# Side-chain swaps in a minibinder for a glycine cleavage regulator

The target is the regulatory protein for the glycine cleavage pathway from Gammaproteobacteria.

Target sequence: MSNPHTLPPMNALRAFEAAGRHLNFRRAADELFVTQGAVAQQVRLLEEHLNVALFIRHAKGVTLTHRGKTYHTEIKHAFETIKNATTALYNAPKTVTISTSPTLQASFYCHAYLI

Starting binder sequence: SLEALMKKYGVTEEIINYLRNKLGFTEEEVKDYIGDFIFQRQNGYSFDDAFRLAVIHAREERREREREAQ

Predicted complex (target, then binder):
């Protein structure tokens, strides 16, 4: 399963990204609608597959390691890229009406005013 | 929707009744099970592995909440 050509499981990356923002596994679990045990398990699985520690565990929460902070930044940006690409699928160009003649008006639309 | 995900991944009323009647789950533990089970199944865990992990995590979540309330 540590294949350099495959991605870690998506919910492991989601658990890691949320935990890196909250620095608290319970709050990450609340966001993801799971238990803190599920978050902890997925983070541990991710660290084992990467052979890299991403968090330091404390009595009242967690902090990111140096490698954990770097990886979190990249995963956060990757998720933003995926979200933006997905959102773009649902947006369409807007038509703009050019009122020079009825024939040209029908042929030249910009979708800008449809928003 | 949650209902669609439950159907897709095999969270049936029979399973929920087993949790309540045989394992003594509270409604909060059932809720925690459902979230965790679906989460594990979305990651490709087998039904049996996801069931076992979700049961364990739901029990642990209840114990953690009780500990925090003290």
């Amino acid at each position: 399963m540590s294949n350099p050509h495959t991605l870690p499981p998506m919910n492991a990356l989601r658990a890691f990204e949320a935990a890196g923002r909250h620095l608290n596994f319970r709050r990450a679990a609340d966001e993801l609608f799971v238990t803190q045990g599920a978050v902890a398990q997925q983070v541990r699985l991710l660290e084992e597959h990467l052979n890299v520690a991403l968090f330091i565990r404390h009595a009242k929460g967690v902090t990111l390691t140096h490698r954990g902070k770097t990886y979190h930044t990249e995963i956060k940006h990757a998720f933003e890229t995926i979200k933006n690409a997905t959102t773009a699928l649902y947006n369409a160009p807007k038509t703009v009406t050019i009122s020079t003649s009825p024939t040209l008006q029908a042929s030249f639309y910009c979708h800008a005013y449809l928003i | 929707s949650l209902e669609a995900l439950m159907k897709k991944y095999g969270v049936t009323e029979e399973i929920i009744n087993y949790l309540r009647n045989k394992l003594g789950f509270t409604e909060e533990e059932v809720k925690d099970y459902i979230g965790d089970f679906i989460f594990q199944r979305q990651n490709g865990y087998s039904f049996d592995d996801a069931f076992r992990l979700a049961v364990i995590h739901a029990r642990e979540e209840r114990r953690e909440r009780e500990r925090e309330a003290q």

All structures and binding outcomes here are computed predictions, not laboratory measurements.

## Step 1: N43T

Problem: Is N43T predicted to improve on the parent sequence, meaning the best binder so far?

Solution: No, the two are roughly equal. Binder Asn43, in helix 3, rests against target Pro9 and Asn11 and hydrogen-bonds to the Asn11 backbone and Gln42. Threonine gives up Pro9 and Asn11 but keeps the bond to target Gln42 and nestles against it, which may compensate. The swap is not kept.

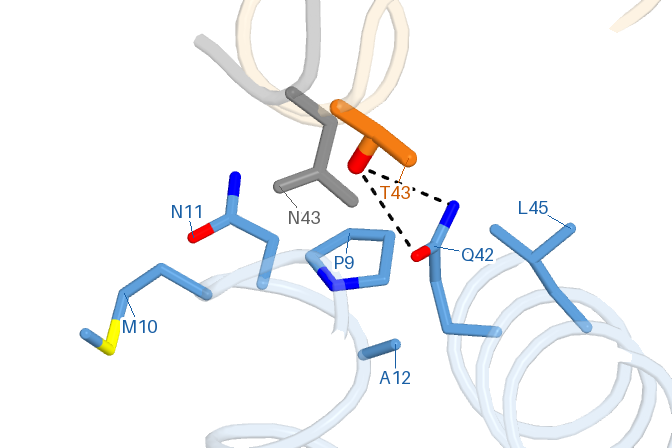
N43T beside target Pro9, Asn11 and Gln42, with the old side chain gray, the new one orange and target residues blue. Dashes in these pictures mark polar contacts in a single prediction; a bond that most other predictions lack is treated as absent in the text.

## Step 2: E61Q

Problem: Is predicted binding tighter or looser after E61Q?

Solution: Looser. Binder Glu61, in helix 4, forms a salt bridge with target Arg26, touches Thr35 and hydrogen-bonds to the Gln36 backbone. Glutamine has a similar shape and preserves the Thr35 and Gln36 contacts, but it is uncharged. The lost salt bridge is the likely cost, and Glu61 stays.

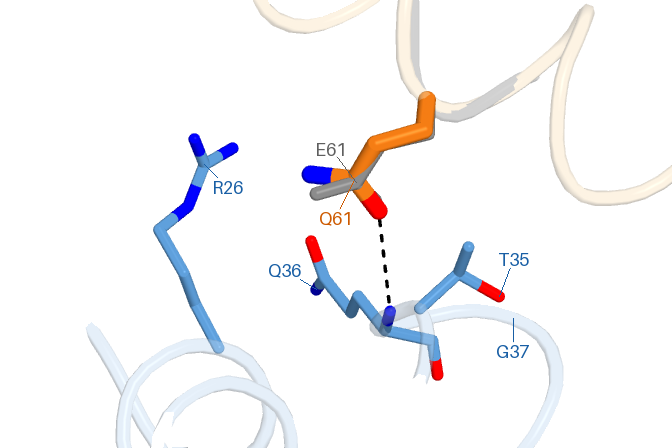
E61Q with target Arg26, Thr35 and Gln36.

## Step 3: F39L, Y45H and E61D

Problem: True or false: F39L, Y45H and E61D together would cost the binder some predicted binding.

Solution: True, a great deal, and no reliable complex emerges. In the parent sequence, Phe39 in helix 3 lies against target Asn11, Val34 and Ala38, loop residue Tyr45 hydrogen-bonds to target Gln41, and Glu61 reaches target Arg26. Each replacement is shorter and might fall short of its partners, but their effects cannot be separated. None is kept.

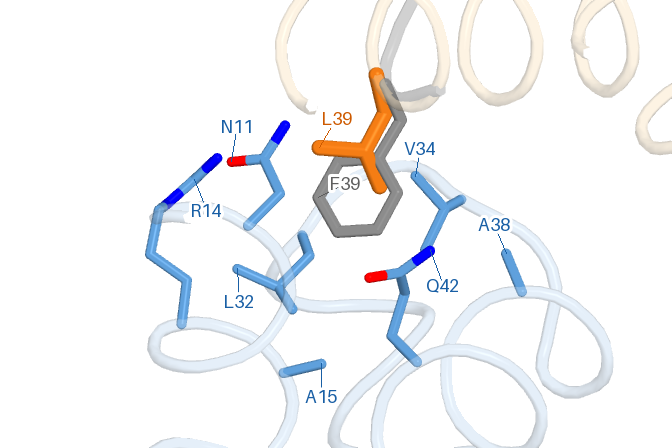
F39L, laid onto the parent's pose, near target Asn11, Val34 and Ala38.

## Step 4: F39Y

Problem: What happens to predicted binding if we go with F39Y?

Solution: It gets far weaker, and the binder's placement becomes uncertain. Tyrosine adds only a hydroxyl to binder Phe39. The site formed by target Asn11, Val34 and Ala38 may lack room for that group, or a partner to hydrogen-bond with it. Phe39 stays.

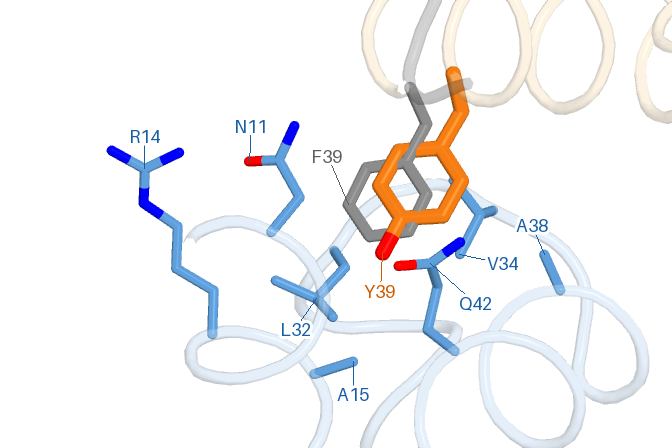
F39Y among target Asn11, Arg14, Val34 and Ala38.

## Step 5: D36E and N43V

Problem: Is the variant with D36E and N43V predicted to improve on the parent sequence?

Solution: No, it is a large setback, with no dependable binding arrangement. Binder Asp36, in helix 3, hydrogen-bonds to both the side chain and backbone of target Thr35, and the longer glutamate may overshoot. Valine at binder position 43 has no side-chain group for hydrogen bonding. Either swap could be responsible, and both are dropped.

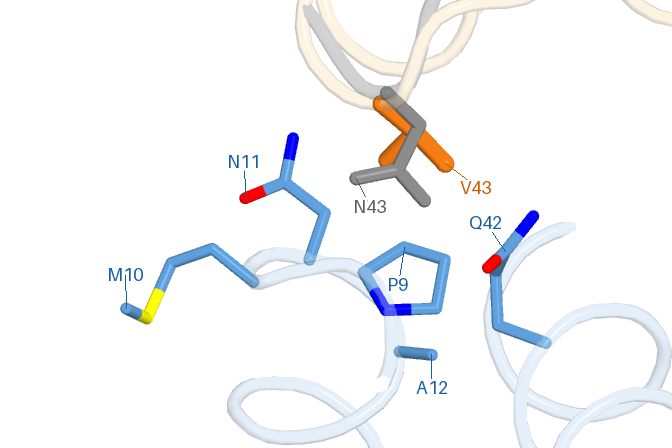
N43V, laid onto the parent's pose, near target Pro9, Asn11 and Gln42.

## Step 6: E61K and E68S

Problem: Is predicted binding tighter or looser after E61K and E68S?

Solution: Much looser, and the complex cannot be modelled convincingly. Binder Glu61 and Glu68, both in helix 4, form salt bridges with target Arg26. Serine removes one negative charge and lysine reverses the other, plausibly turning attraction into repulsion. Both glutamates stay.

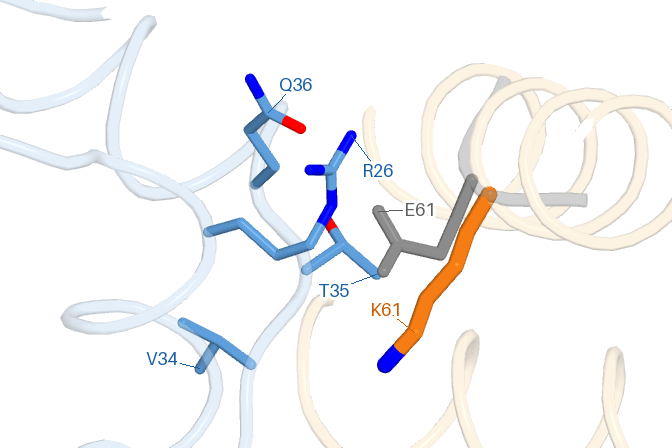
E61K with target Arg26, Thr35 and Gln36.

## Step 7: D36S and F39Y

Problem: True or false: combining D36S and F39Y would weaken predicted binding.

Solution: True, sharply, with no trustworthy placement on the target. Serine may be too short to reproduce binder Asp36's bonds to target Thr35. However, F39Y does comparable damage alone, so this step says little about serine. Neither swap is kept.

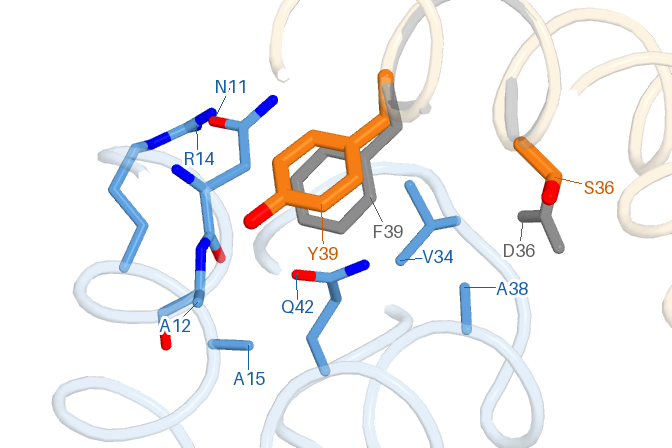
The F39Y and D36S variant, laid onto the parent's pose, near target Asn11, Val34 and Ala38.

## Step 8: H57F

Problem: What happens to predicted binding if we go with H57F?

Solution: It improves greatly. Binder His57, in helix 4, lies against target Thr35, Gly37, Ala38 and Gln41 without hydrogen bonding. Phenylalanine covers Gly37, Ala38 and Gln41 and gains no new partner. Glycine and alanine leave a shallow surface on the target helix, which probably suits a flat, nonpolar ring better than a polar one. This variant becomes the parent sequence.

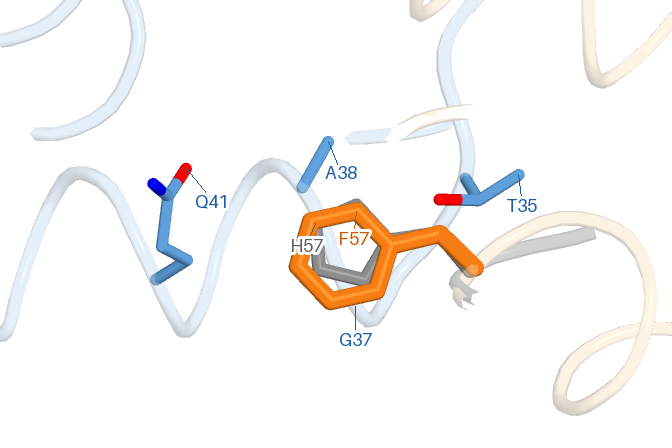
H57F against target Thr35, Gly37, Ala38 and Gln41.

## Step 9: Q42N

Problem: Is Q42N predicted to be an improvement on the parent sequence?

Solution: No, it is a setback. Binder Gln42, in helix 3, hydrogen-bonds to target Asn11, whereas asparagine only grazes it, apparently lacking the reach. The neighbors suffer too: binder Gln40 loses its bond to target Gln42, and binder Asn43 lets go of target Pro9 and the Asn11 backbone. The glutamine stays.

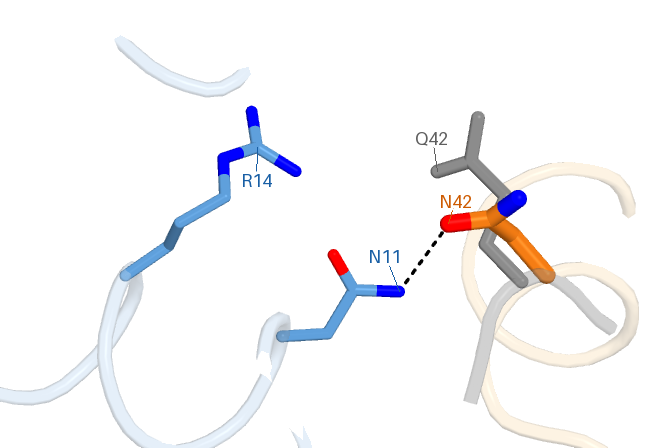
Q42N with target Asn11 and Arg14.

## Step 10: F57Y, E61F and E68D

Problem: Is predicted binding tighter or looser after F57Y, E61F and E68D?

Solution: Far looser, and no credible complex is found. The swaps add a hydroxyl to the ring over target Gly37 and Ala38, remove one acid facing target Arg26 and shorten the other. Weaker pairing with Arg26 is a plausible cause, though no swap is isolated. All are dropped.

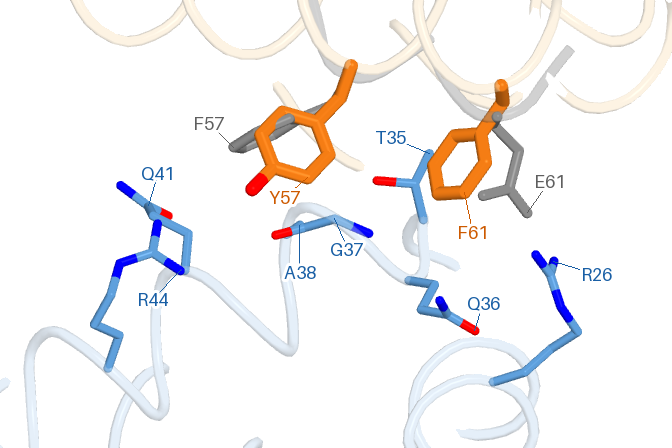
F57Y and E61F, laid onto the parent's pose, near target Arg26, Gly37 and Ala38.

## Step 11: D32S and I56K

Problem: True or false: D32S with I56K would cost the binder some predicted binding.

Solution: False; it gains binding. Binder Asp32, in helix 3, leans on target Thr35, while serine only brushes it. Binder position 56, in helix 4, makes no lasting target contact as isoleucine or lysine. The contacts do not explain the gain, and neither swap can claim it alone. Both enter the parent sequence.

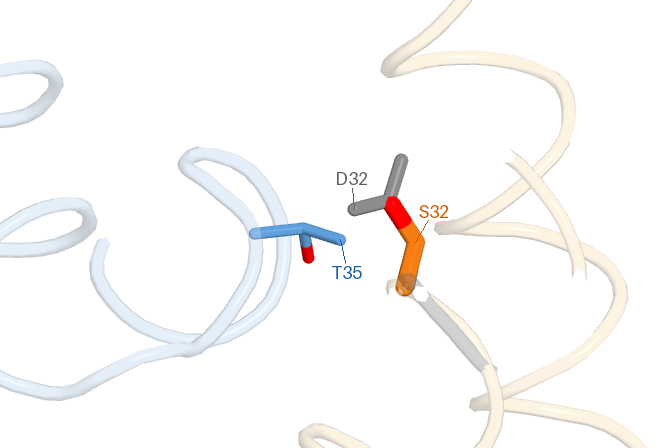
D32S beside target Thr35.

## Step 12: I15T and N43D

Problem: What happens to predicted binding if we go with I15T and N43D?

Solution: It gets weaker. Binder position 15, in helix 2, has no persistent target contact before or after. Asp43 keeps asparagine's contacts with target Pro9 and Asn11 but loses the bond to target Gln42. Binder Gln40 and Tyr45 also lose bonds, to target Gln42 and Gln41 respectively, suggesting a disturbed polar network. The pair is not kept.

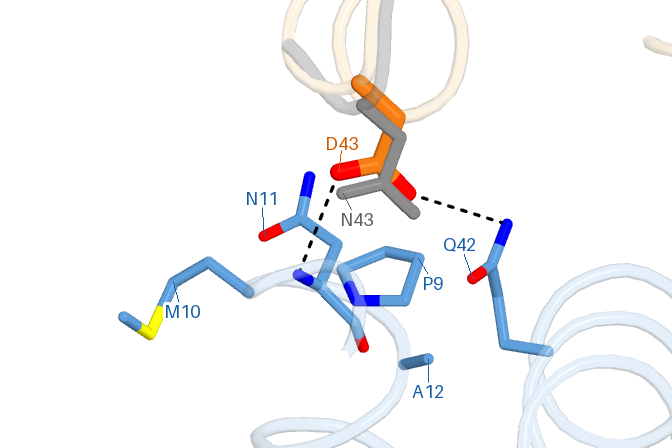
N43D with target Pro9, Asn11 and Gln42.

## Step 13: N43D

Problem: Is N43D alone predicted to improve on the parent sequence?

Solution: No, it is a large setback. Binder Asp43 still touches target Asn11 but loses Pro9 and the hydrogen bonds asparagine makes, and binder Gln40 again releases target Gln42. Unlike asparagine, aspartate cannot donate a side-chain hydrogen bond, and in this setting its charge seems to lack partners. Asn43 stays for this step.

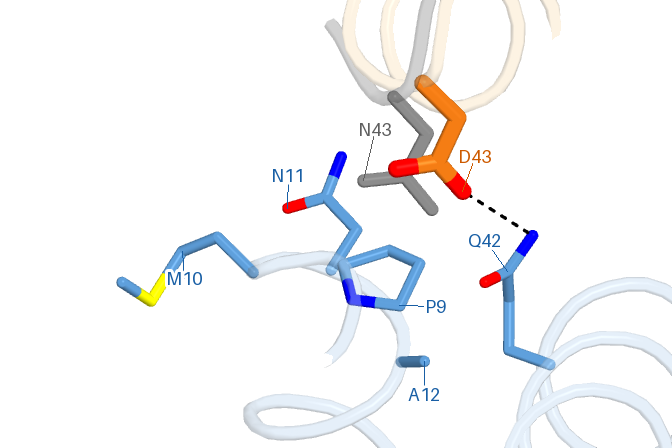
N43D near target Pro9, Met10, Asn11, Ala12 and Gln42.

## Step 14: I15T

Problem: Is predicted binding tighter or looser after I15T alone?

Solution: Neither, really. Neither isoleucine nor threonine at binder position 15 holds a contact with the target, which fits a neutral result. This points to N43D as the liability in step 12, though the milder loss with Thr15 present remains unexplained. The parent sequence is unchanged.

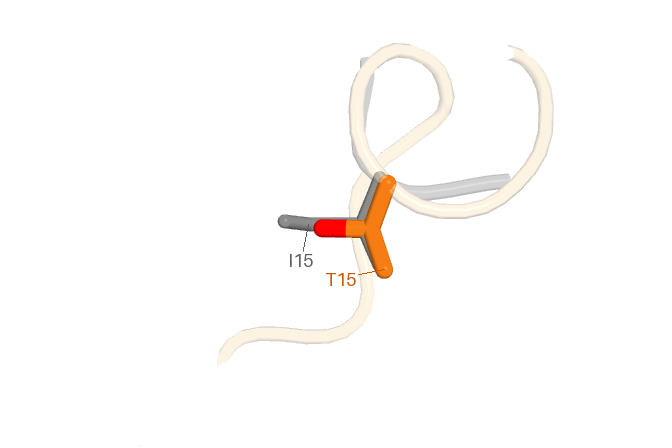
I15T, with no target residue close enough to be drawn.

## Step 15: D36E and Q42R

Problem: True or false: D36E with Q42R would reduce predicted binding.

Solution: True, heavily, and the binder has no well-defined position. Both swaps lengthen hydrogen-bonding side chains: binder Asp36 at target Thr35, and binder Gln42 at target Asn11. D36E also appears in step 5, which makes it a suspect, but it is never tried alone. Both are dropped.

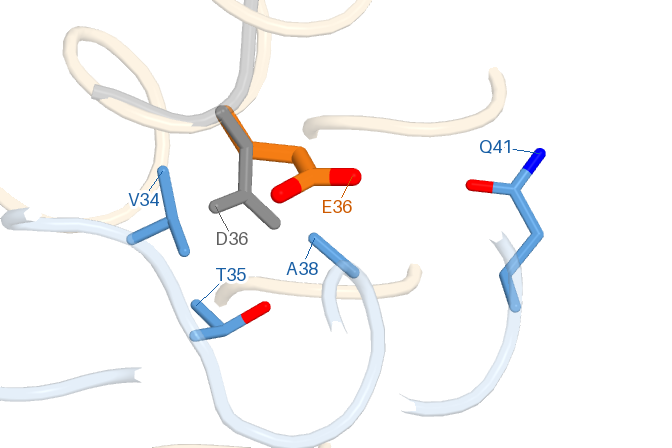
D36E, laid onto the parent's pose, near target Val34, Thr35 and Ala38.

## Step 16: F57Y, E61Q and R65Q

Problem: What happens to predicted binding if we go with F57Y, E61Q and R65Q?

Solution: It gets weaker. Binder Tyr57 keeps phenylalanine's contacts, but Gln61 loses the salt bridge to target Arg26, and Gln65, also in helix 4, loses arginine's salt bridge to target Asp30. Like-charge pairings vanish too (binder Glu61 with target Asp30, binder Arg65 with target Arg26), apparently without compensating. The result agrees with step 2, though blame cannot be apportioned. None is kept.

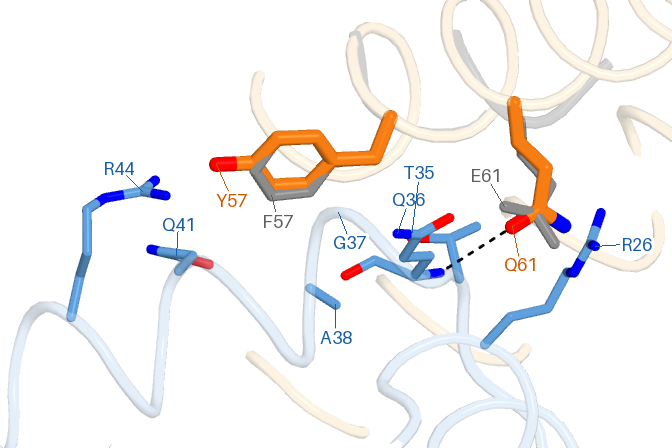
F57Y and E61Q with target Arg26, Thr35, Gly37 and Ala38.

## Step 17: I15T, Q40M and N43D

Problem: Is the variant with I15T, Q40M and N43D predicted to improve on the parent sequence?

Solution: Yes, it is an improvement. Binder Thr15 stays clear of the target, and Met40, in helix 3, gives up glutamine's hydrogen bonds to target Gln41 and Gln42. Yet Asp43 now bonds to the backbone of target Met10, Asn11 and Ala12, as well as to Gln42. Binder Tyr45 also engages target Gln42, and binder Asp36 gains target Ala38.

Only Q40M separates this variant from that of step 12, so it makes the difference in this background. Methionine may let Asp43 settle at the start of the target helix, where free backbone NH groups suit a negative charge. All three swaps enter the parent sequence.

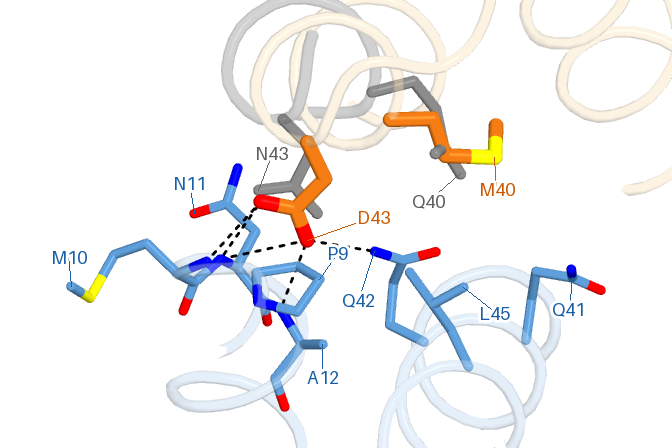
N43D and Q40M with target Met10, Asn11, Ala12, Gln41 and Gln42.

## Step 18: L53M

Problem: Is predicted binding tighter or looser after L53M?

Solution: Neither, really. Binder position 53, in helix 4, rests against target Gln41 as leucine or methionine, so either nonpolar side chain seems adequate. Binder Tyr45 loses its close fit against target Gln42 without evident cost. Leu53 stays.

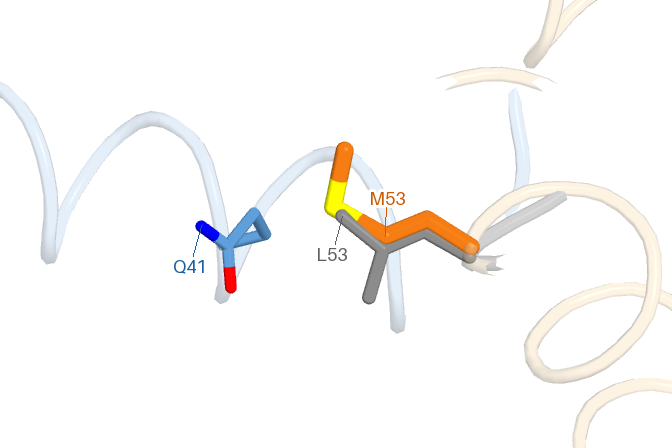
L53M beside target Gln41.

## The best design

The best design comes from step 17 and carries I15T, D32S, Q40M, N43D, I56K and H57F. It is predicted to bind far better than the starting binder, with a confidently modelled interface.

Final binder sequence: SLEALMKKYGVTEETINYLRNKLGFTEEEVKSYIGDFIFMRQDGYSFDDAFRLAVKFAREERREREREAQ

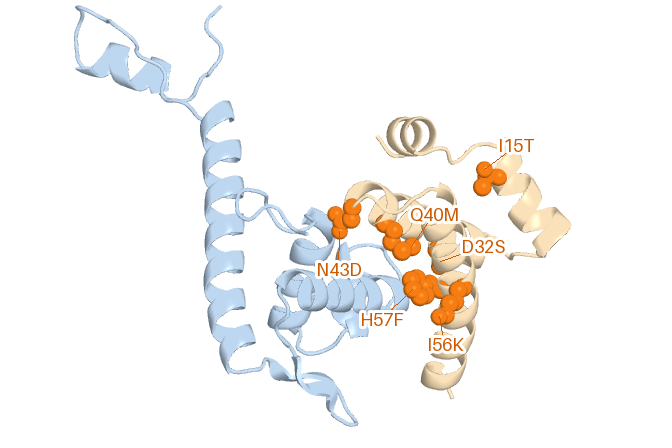
The whole final complex, with the target pale blue, the binder pale orange and side chains that differ from the start shown as orange spheres.

## What this target wants from a binder

The predictions favor nonpolar rings at two binder positions: Phe39 against target Asn11 and Val34, and Phe57 over target Gly37, Ala38 and Gln41. Beside them, position 53 accepts leucine or methionine.

Around these rings, they favor polar side chains of suitable reach: binder Asp36 for target Thr35, binder Gln42 for target Asn11, and binder Tyr45 for target Gln41 and Gln42. Binder Asp43 suits the target backbone from Met10 to Ala12, but is favored only in the variant that also has Met40. On helix 4, the favored charges are Glu61 and Glu68 facing target Arg26, with Arg65 facing target Asp30.

The predictions argue against tyrosine at binder position 39, shortening binder Gln42, neutralizing Glu61, and introducing Asp43 while Gln40 remains. Replacing Asp36 or Glu68 also looks risky, though that evidence comes only from combined swaps.